An antibody Fv against RecX from Legionella geestiana

The surface of RecX covered by this binder is mostly helical. It takes in a helix near the N-terminus, further helices along the chain and adjoining loops, and it mixes hydrophobic side chains with charged and polar ones. All structures and binding outcomes described here come from calculation, not from experiment.

Target sequence: MSDDAYSCALRWLVRREYGAEELLKRLEAKGFGARAAREALDALQEQGYQSDVRFCEMLCRTRIRQGYGPRRIAGELRMLGVSPTLISAALNDAETDWEALARAVWEKKFSAEEAGDSPDSRARQQRFLLYRGFEADMVSRLLKT

Starting binder: VH: EVQLVQSGAEVKKPGESLKISCKGSGYDFSRSSLHWVRQAPGQRLEWMGSILPPIRFLAYNQKFKDRFVFSLDTSVSTAYLQISSLKAEDTAVYYCAREYNNHQPYWGQGTTVTVSS VL: DIQMTQSPSSVSASVGDRVTITCSASQGIRNLLNWYQQKPGKAPKLLIYHVSNLQSGVPSRFSGSGSGTDFTLTISSLQPEDFATYYCQYSNIKGSTFGGGTKLEIK

The two are predicted to dock like this:
């Protein structure tokens, strides 16, 4: 009774947003069959309790707050099964200034280090920002100014 | 076809208690959240809280956590709002509303409560 | 906690006028913004759900727009039956918040 897939997923969704694929995987890990998990997801989507749109926006907001760039966020969302259309829409939100974010992340990590213009120091800074998921041309512009 | 029928108007004195019912029909009562909304005379709509039947999850507006108790009986498709230790400020119309996809397309007719000394 | 600020608090307008009512959220609420109409002595009536979706039976002169934190209800050509109070609402699985309301008076 309290163990059906629908109620289990609903308890999770009250705590936070989940992507559709993430929820299916978690239900199957709990021991529900794939059909039961799919039926639960369909019902939750019909009632509006699960939304990839809201999940995508929540994850983007969280990762931006953590200092990640668009390539890293897109990669994570793809791994979680979010559609390319939703990923594109979330990353192109007019309120997100990725260059400003990259600069803030760079300042937080490296402001205490005087960039003595050594090739090794600049390479390290570039690798860090690329690892954080900022675009290569953006990183190049930031490190020249 | 979806209907929410609330119990009738109440006239009460301060310190008394009351219990408002909201009976749903025409939909699966056991799967839809039910919301309680208050409106004092001439005032705005004020969300009081909700109950989500499948997991019996109660969400309260902090303002209404003490004297206001939500409950439900799915066997008769009825939700209840109990108010204890009534105060004059509890004079209001109380609505129940059925949730669908993060909005409420169906509302009860309202229960008018008058608390007078 | 999300606060909903609605303006104006009241407006007087003539039949045929275009009326605009705004609603601001204290933080981003995506598209979880609904609009209700309430006439004296009646329960609220859903007009628009999720920013811009017109509820069945609602006249097309009503429309909604906005995103994020700022939202607008528009009545393109005011009719005598539109005299009412209008409320915006944020609502999700965890809870709901109504705006302060806008009383529309028709002259």
């Amino acid at each position: 009774m309290s163990d059906d897939a629908y109620s289990c997923a609903l308890r999770w969704l009250v705590r936070r947003e989940y992507g559709a694929e993430e929820l299916l995987k978690r239900l199957e890990a709990k021991g529900f069959g794939a059909r039961a998990a799919r039926e639960a997801l369909d019902a939750l989507q019909e009632q509006g309790y699960q939304s990839d749109v809201r999940f995508c926006e929540m994850l983007c907001r969280t990762r931006i707050r953590q200092g990640y760039g668009p390539r890293r966020i897109a990669g994570e969302l793809r791994m979680l099964g979010v559609s390319p259309t939703l990923i594109s829409a979330a990353l192109n939100d007019a309120e997100t200034d990725w260059e400003a974010l990259a600069r803030a992340v760079w300042e937080k990590k490296f402001s205490a280090e005087e960039a003595g213009d050594s090739p090794d120091s600049r390479a390290r800074q570039q690798r860090f920002l690329l690892y954080r998921g900022f675009e290569a041309d953006m990183v190049s512009r930031l490190l020249k100014t | 076809e979806v209907q929410l029928v609330q119990s009738g108007a109440e006239v009460k004195k301060p310190g008394e208690s009351l219990k408002i019912s909201c009976k749903g029909s025409g939909y699966d009562f056991s799967r839809s959240s039910l919301h309680w909304v208050r409106q004092a005379p001439g005032q705005r709509l004020e969300w009081m809280g909700s109950i989500l039947p499948p997991i019996r999850f109660l969400a309260y507006n902090q303002k209404f956590k003490d004297r206001f108790v939500f409950s439900l009986d799915t066997s008769v498709s009825t939700a209840y709002l109990q108010i204890s230790s009534l105060k004059a400020e509890d004079t209001a119309v109380y609505y129940c509303a059925r949730e669908y996809n993060n909005h409420q397309p169906y509302w009860g007719q309202g229960t008018t409560v008058t608390v007078s000394s | 906690d999300i606060q909903m600020t609605q303006s104006p608090s009241s407006v007087s307008a003539s039949v045929g006028d275009r009326v605009t009512i705004t609603c601001s959220a204290s933080q981003g609420i995506r598209n979880l913004l609904n609009w209700y109409q309430q006439k004296p002595g009646k329960a609220p009536k859903l007009l628009i759900y999720h920013v811009s979706n017109l509820q069945s039976g609602v006249p097309s002169r009503f429309s909604g727009s906005g995103s994020g934190t700022d939202f607008t209800l528009t009545i393109s050509s005011l009719q005598p039956e539109d005299f009412a109070t209008y409320y915006c609402q944020y609502s999700n699985i965890k809870g709901s918040t109504f705006g302060g309301g806008t009383k529309l008076e028709i002259k």

Residues are numbered sequentially along each chain. Binder residues carry the label VH or VL, and all others belong to RecX. Each design is made from, and compared with, the best design so far, called the template. The first template is the starting binder, which the calculation cannot place reliably on the target.

1. The first design has leucine in place of VH Ile55, in CDR-H2, and isoleucine in place of VL Leu32, in CDR-L1. Neither original residue has known contacts. The design underperforms in silico. Both substitutions preserve size and hydrophobicity while moving a branch point, but the binding mode remains undefined and offers no explanation.

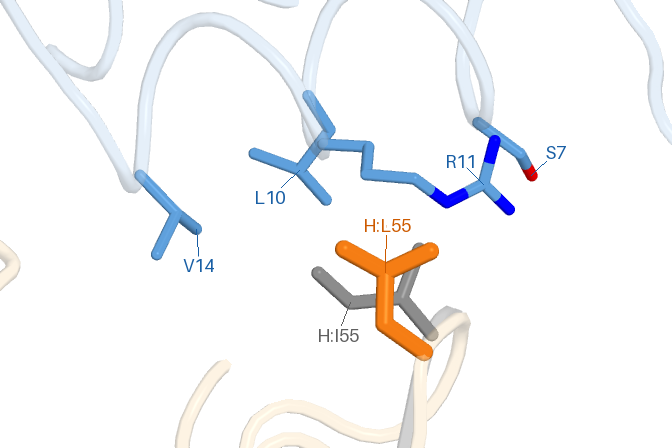
Leucine in place of VH Ile55 near RecX Ser7, Leu10, Arg11 and Val14, with the old side chain gray, the new one orange and target residues blue. In every panel, a dashed line is a polar contact in that particular model; a bond that most other predictions lack is treated as absent in the text.

2. Tyrosine in place of VH Ile55 is paired with phenylalanine in place of VH Tyr100, in CDR-H3, again with no contacts to go on. The predicted effect is negative. One substitution adds an aromatic ring and the other removes a hydroxyl, but the complex is too uncertain to show which matters.

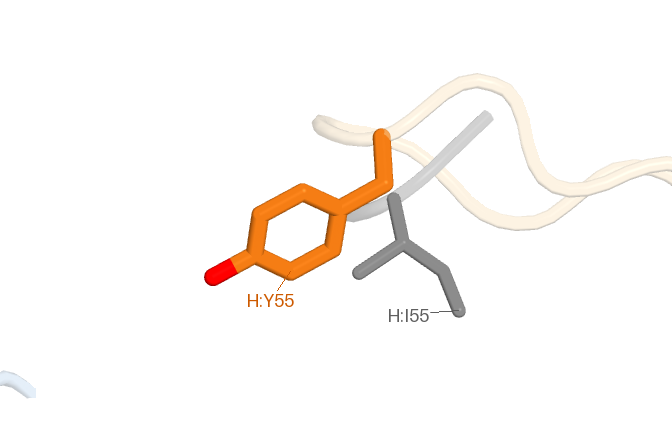
Tyrosine in place of VH Ile55, with the old binder laid onto the new pose and no target residue near enough to draw.

3. Phenylalanine is tried in place of VH Leu52, a CDR-H2 residue whose partners are likewise undefined. The calculation disfavors it. No reliable placement emerges, so the cause is unknown.

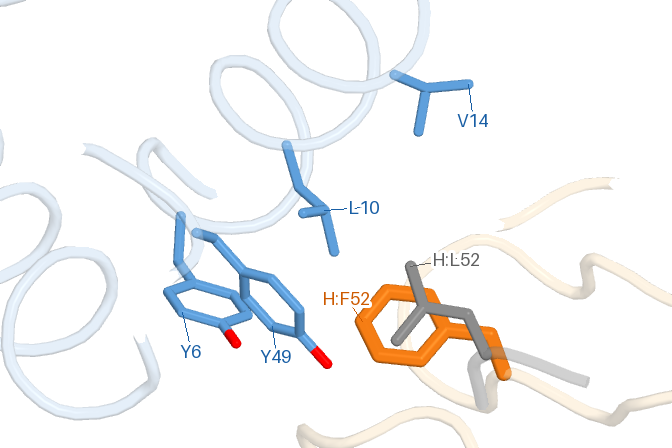
Phenylalanine in place of VH Leu52, with RecX Tyr6, Leu10, Val14 and Tyr49.

4. Phenylalanine in place of VH Tyr100 now accompanies glutamine in place of VH Asn101, two CDR-H3 neighbors without assignable contacts. This design outperforms the template in silico and replaces it. A binding mode can now be read: VH Phe100 grazes Gln47, and VH Gln101 lightly meets Glu46, Gln47 and Gly48. The longer amide may reach this helix end more easily, although the two substitutions cannot be credited separately.

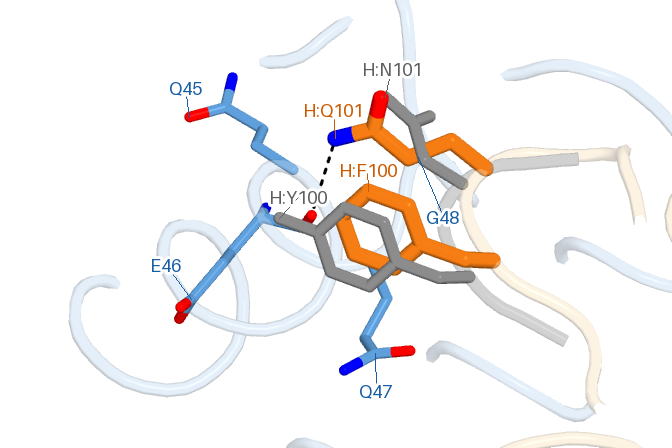
Glutamine in place of VH Asn101 and phenylalanine in place of VH Tyr100, with RecX Gln45, Glu46, Gln47 and Gly48.

5. Tryptophan goes in place of VH Ser33, a CDR-H1 residue in glancing contact with Tyr49. The design is disfavored by the calculation. The binder loses its defined position, perhaps because an indole needs more room than is available beside the target's ring.

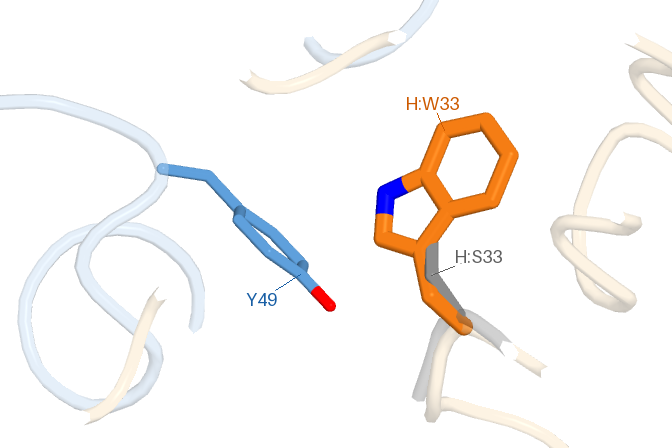
Tryptophan in place of VH Ser33, with RecX Tyr49.

6. In CDR-L3, VL Ile93 rests against Val14 and Tyr49. With valine in its place, the predicted effect is negative. The complex becomes uncertain again. Valine is one carbon shorter and plausibly leaves the space between these two target residues underfilled.

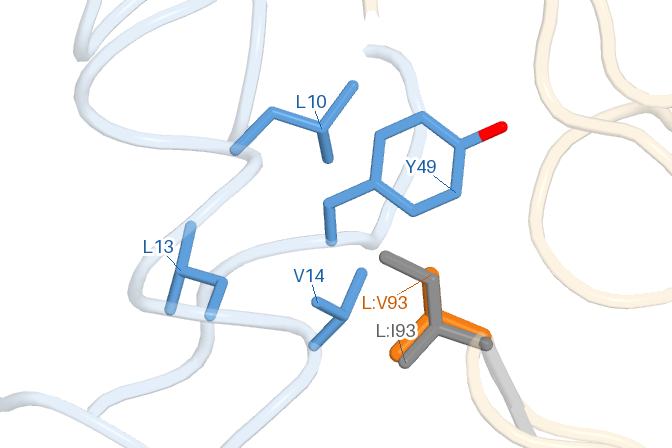
Valine in place of VL Ile93, with RecX Leu10, Leu13, Val14 and Tyr49.

7. This design has tryptophan in place of VH Leu52, which lies against Leu10 and Tyr49, and lysine in place of VL Arg30, a CDR-L1 residue forming a salt bridge with Glu57. It underperforms in silico and cannot be placed with confidence. Crowding at VH position 52 would fit the result with phenylalanine in design 3, but the lysine may also contribute.

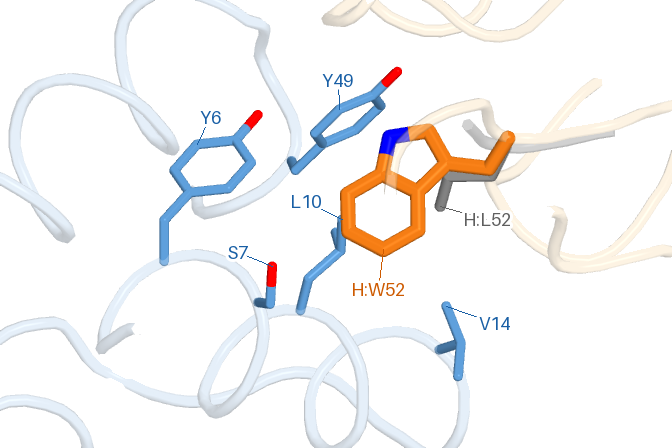
Tryptophan in place of VH Leu52, with the variant laid onto the earlier design's pose beside RecX Tyr6, Ser7, Leu10, Val14 and Tyr49.

8. Threonine in place of VL Asn53, a CDR-L2 residue with no persistent target contact, comes with arginine in place of VL Lys94, which leans on Val14 from CDR-L3. The calculation favors the pair, and it becomes the template. VL Arg94 keeps the Val14 contact, hydrogen-bonds to the backbone of Leu13 and forms a salt bridge with Glu17, while VH Phe100 settles against Gln47. VL Thr53 finds no lasting partner. The guanidinium group, with its several hydrogen-bond donors, is the likelier source of the gain, though it is not tested alone.

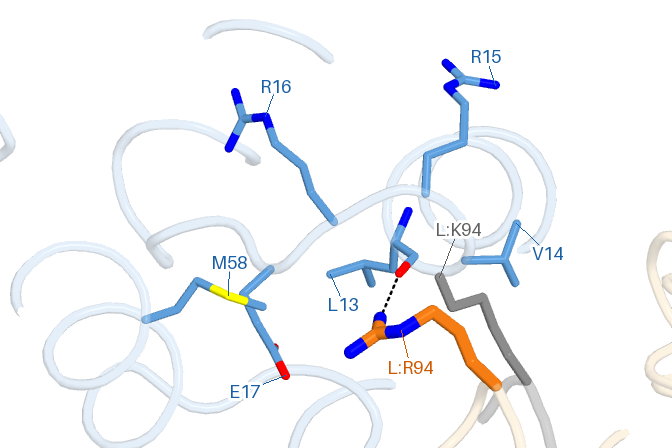
Arginine in place of VL Lys94, with RecX Leu13, Val14, Arg15, Arg16, Glu17 and Met58.

9. Valine is put in place of VH Ser33, whose backbone now hydrogen-bonds to Tyr49, and methionine in place of VL Arg94, the partner of Leu13, Val14 and Glu17. The predicted effect is strongly negative, and no dependable binding mode survives. Methionine cannot reproduce arginine's polar bonds, and branched valine may crowd the approach to Tyr49. Either or both could be responsible.

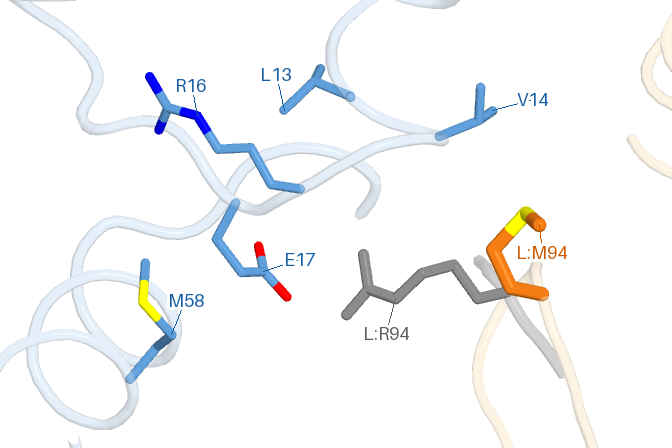
Methionine in place of VL Arg94, with RecX Leu13, Val14, Arg16, Glu17 and Met58.

10. Isoleucine in place of VL Arg94 changes that same point of contact with Leu13, Val14 and Glu17 by itself. The design underperforms in silico. VL Ile94 still touches Val14, and VH Pro54 gains contact with Tyr6, but the hydrogen bond and salt bridge are gone. Hydrophobic contact alone appears insufficient here.

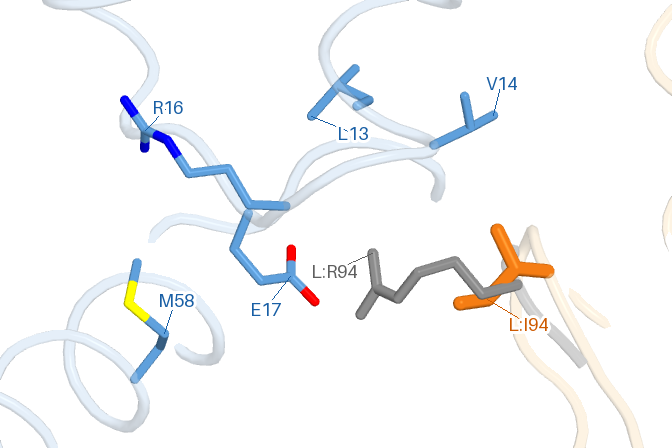
Isoleucine in place of VL Arg94, with RecX Leu13, Val14, Arg16, Glu17 and Met58.

11. Phenylalanine is introduced in place of VH Asn102, which hydrogen-bonds from CDR-H3 to the backbone of Gly48. The predicted effect is positive, and the substitution is carried forward. The ring lies against Gly48 and Tyr49. Elsewhere VH Pro54 meets Tyr6 and VL Arg94 bonds to the backbone of Val14. VH Ile55 leaves Val14, VL Leu32 leaves Arg54, and a main-chain hydrogen bond between VH Gln101 and Gln47 lapses. Glycine leaves its backbone exposed, and covering it and the adjacent tyrosine with a flat ring probably outweighs these losses.

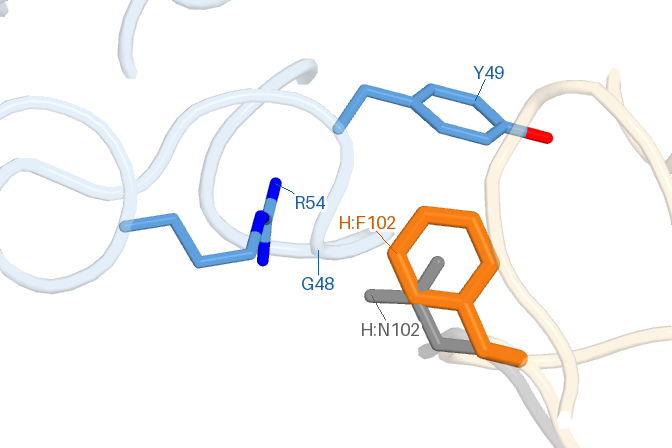
Phenylalanine in place of VH Asn102, with RecX Gly48, Tyr49 and Arg54.

12. The substitutions here are threonine in place of VH Arg31, which touches Tyr6 from CDR-H1, and lysine in place of VH Ile55, which sits on Ser7, Leu10 and Arg11. The design is heavily disfavored by the calculation, and its placement becomes unreliable. Lysine would bring positive charge near Arg11, and threonine may be too short to reach Tyr6, but their effects cannot be separated.

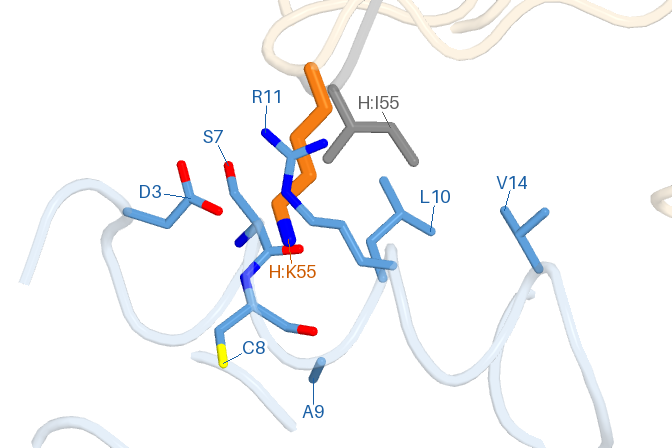
Lysine in place of VH Ile55, with the variant laid onto the earlier design's pose beside RecX Asp3, Ser7, Cys8, Ala9, Leu10, Arg11 and Val14.

13. Serine stands in place of VL Arg30, which contacts Val53 and pairs with Glu57. The design outperforms the template in silico and succeeds it. VL Ser30 and VL Leu32 both lie against Arg54, while VH Phe100 parts from Gln47. Removing a long, positive side chain may let CDR-L1 approach the target's arginine, repaying the lost salt bridge. The lysine of design 7 would have offered no such relief from charge.

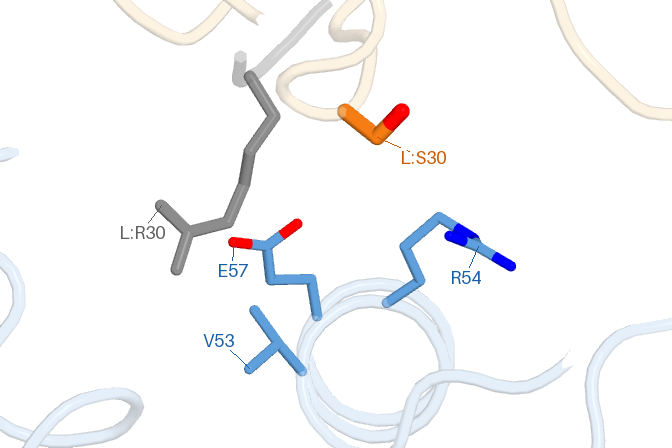
Serine in place of VL Arg30, with RecX Val53, Arg54 and Glu57.

14. Alanine is tried in place of VL Ser96, a CDR-L3 residue that makes no regular contact with the target. The predicted effect is essentially neutral, and the template is retained. Alanine also stays clear of RecX, so the hydroxyl seems to matter little.

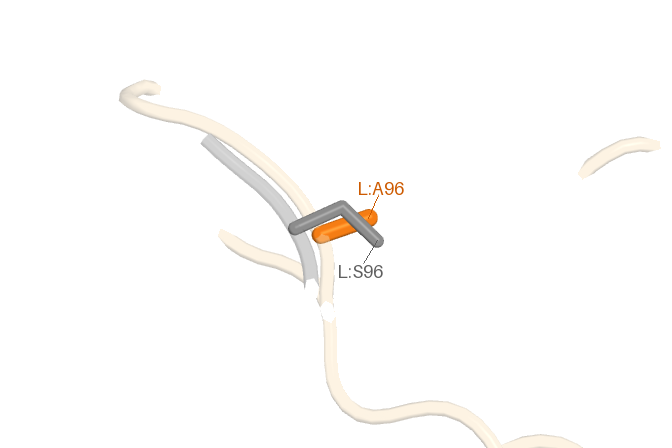
Alanine in place of VL Ser96, with no target residue near enough to draw.

The best design overall is design 13, which far outperforms the starting binder in silico, although its modelled interface is only moderately certain. It carries the substitutions VH Phe100, Gln101 and Phe102, and VL Ser30, Thr53 and Arg94.

Final binder: VH: EVQLVQSGAEVKKPGESLKISCKGSGYDFSRSSLHWVRQAPGQRLEWMGSILPPIRFLAYNQKFKDRFVFSLDTSVSTAYLQISSLKAEDTAVYYCAREFQFHQPYWGQGTTVTVSS VL: DIQMTQSPSSVSASVGDRVTITCSASQGISNLLNWYQQKPGKAPKLLIYHVSTLQSGVPSRFSGSGSGTDFTLTISSLQPEDFATYYCQYSNIRGSTFGGGTKLEIK

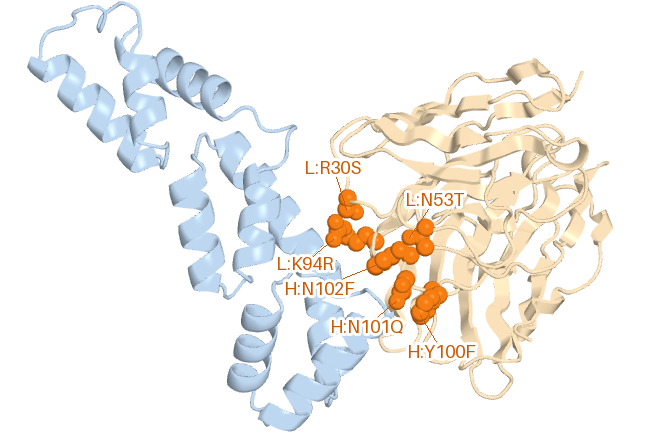
The whole final complex, with RecX pale blue, the binder pale orange and the side chains that differ from the start as orange spheres.

The predictions favor a binder that covers the largely hydrophobic patch of RecX Tyr6, Leu10, Leu13, Val14 and Tyr49 with closely fitted side chains. VH Leu52, Pro54, Ile55 and Phe57 and VL Ile93 do most of this, with VH Arg31 against Tyr6 and an aromatic ring at VH position 102 against Tyr49. At the margins, the favored residues are arginine at VL position 94 and glutamine at VH position 101, which bond to the backbones of Val14 and Glu46 respectively, and a small neutral residue at VL position 30, which joins VL Leu32 against Arg54. The framework residue VL Ser67 adds a hydrogen bond to Glu95.

The calculations argue against bulk at VH position 33, aromatic rings at VH position 52, shortening VL Ile93 and making VL position 94 purely hydrophobic. Replacing VH Ile55 is also unpromising, though it is only tested alongside other substitutions. A salt bridge is not always worth keeping: beside Arg54, serine is predicted to serve better than the arginine that pairs with Glu57.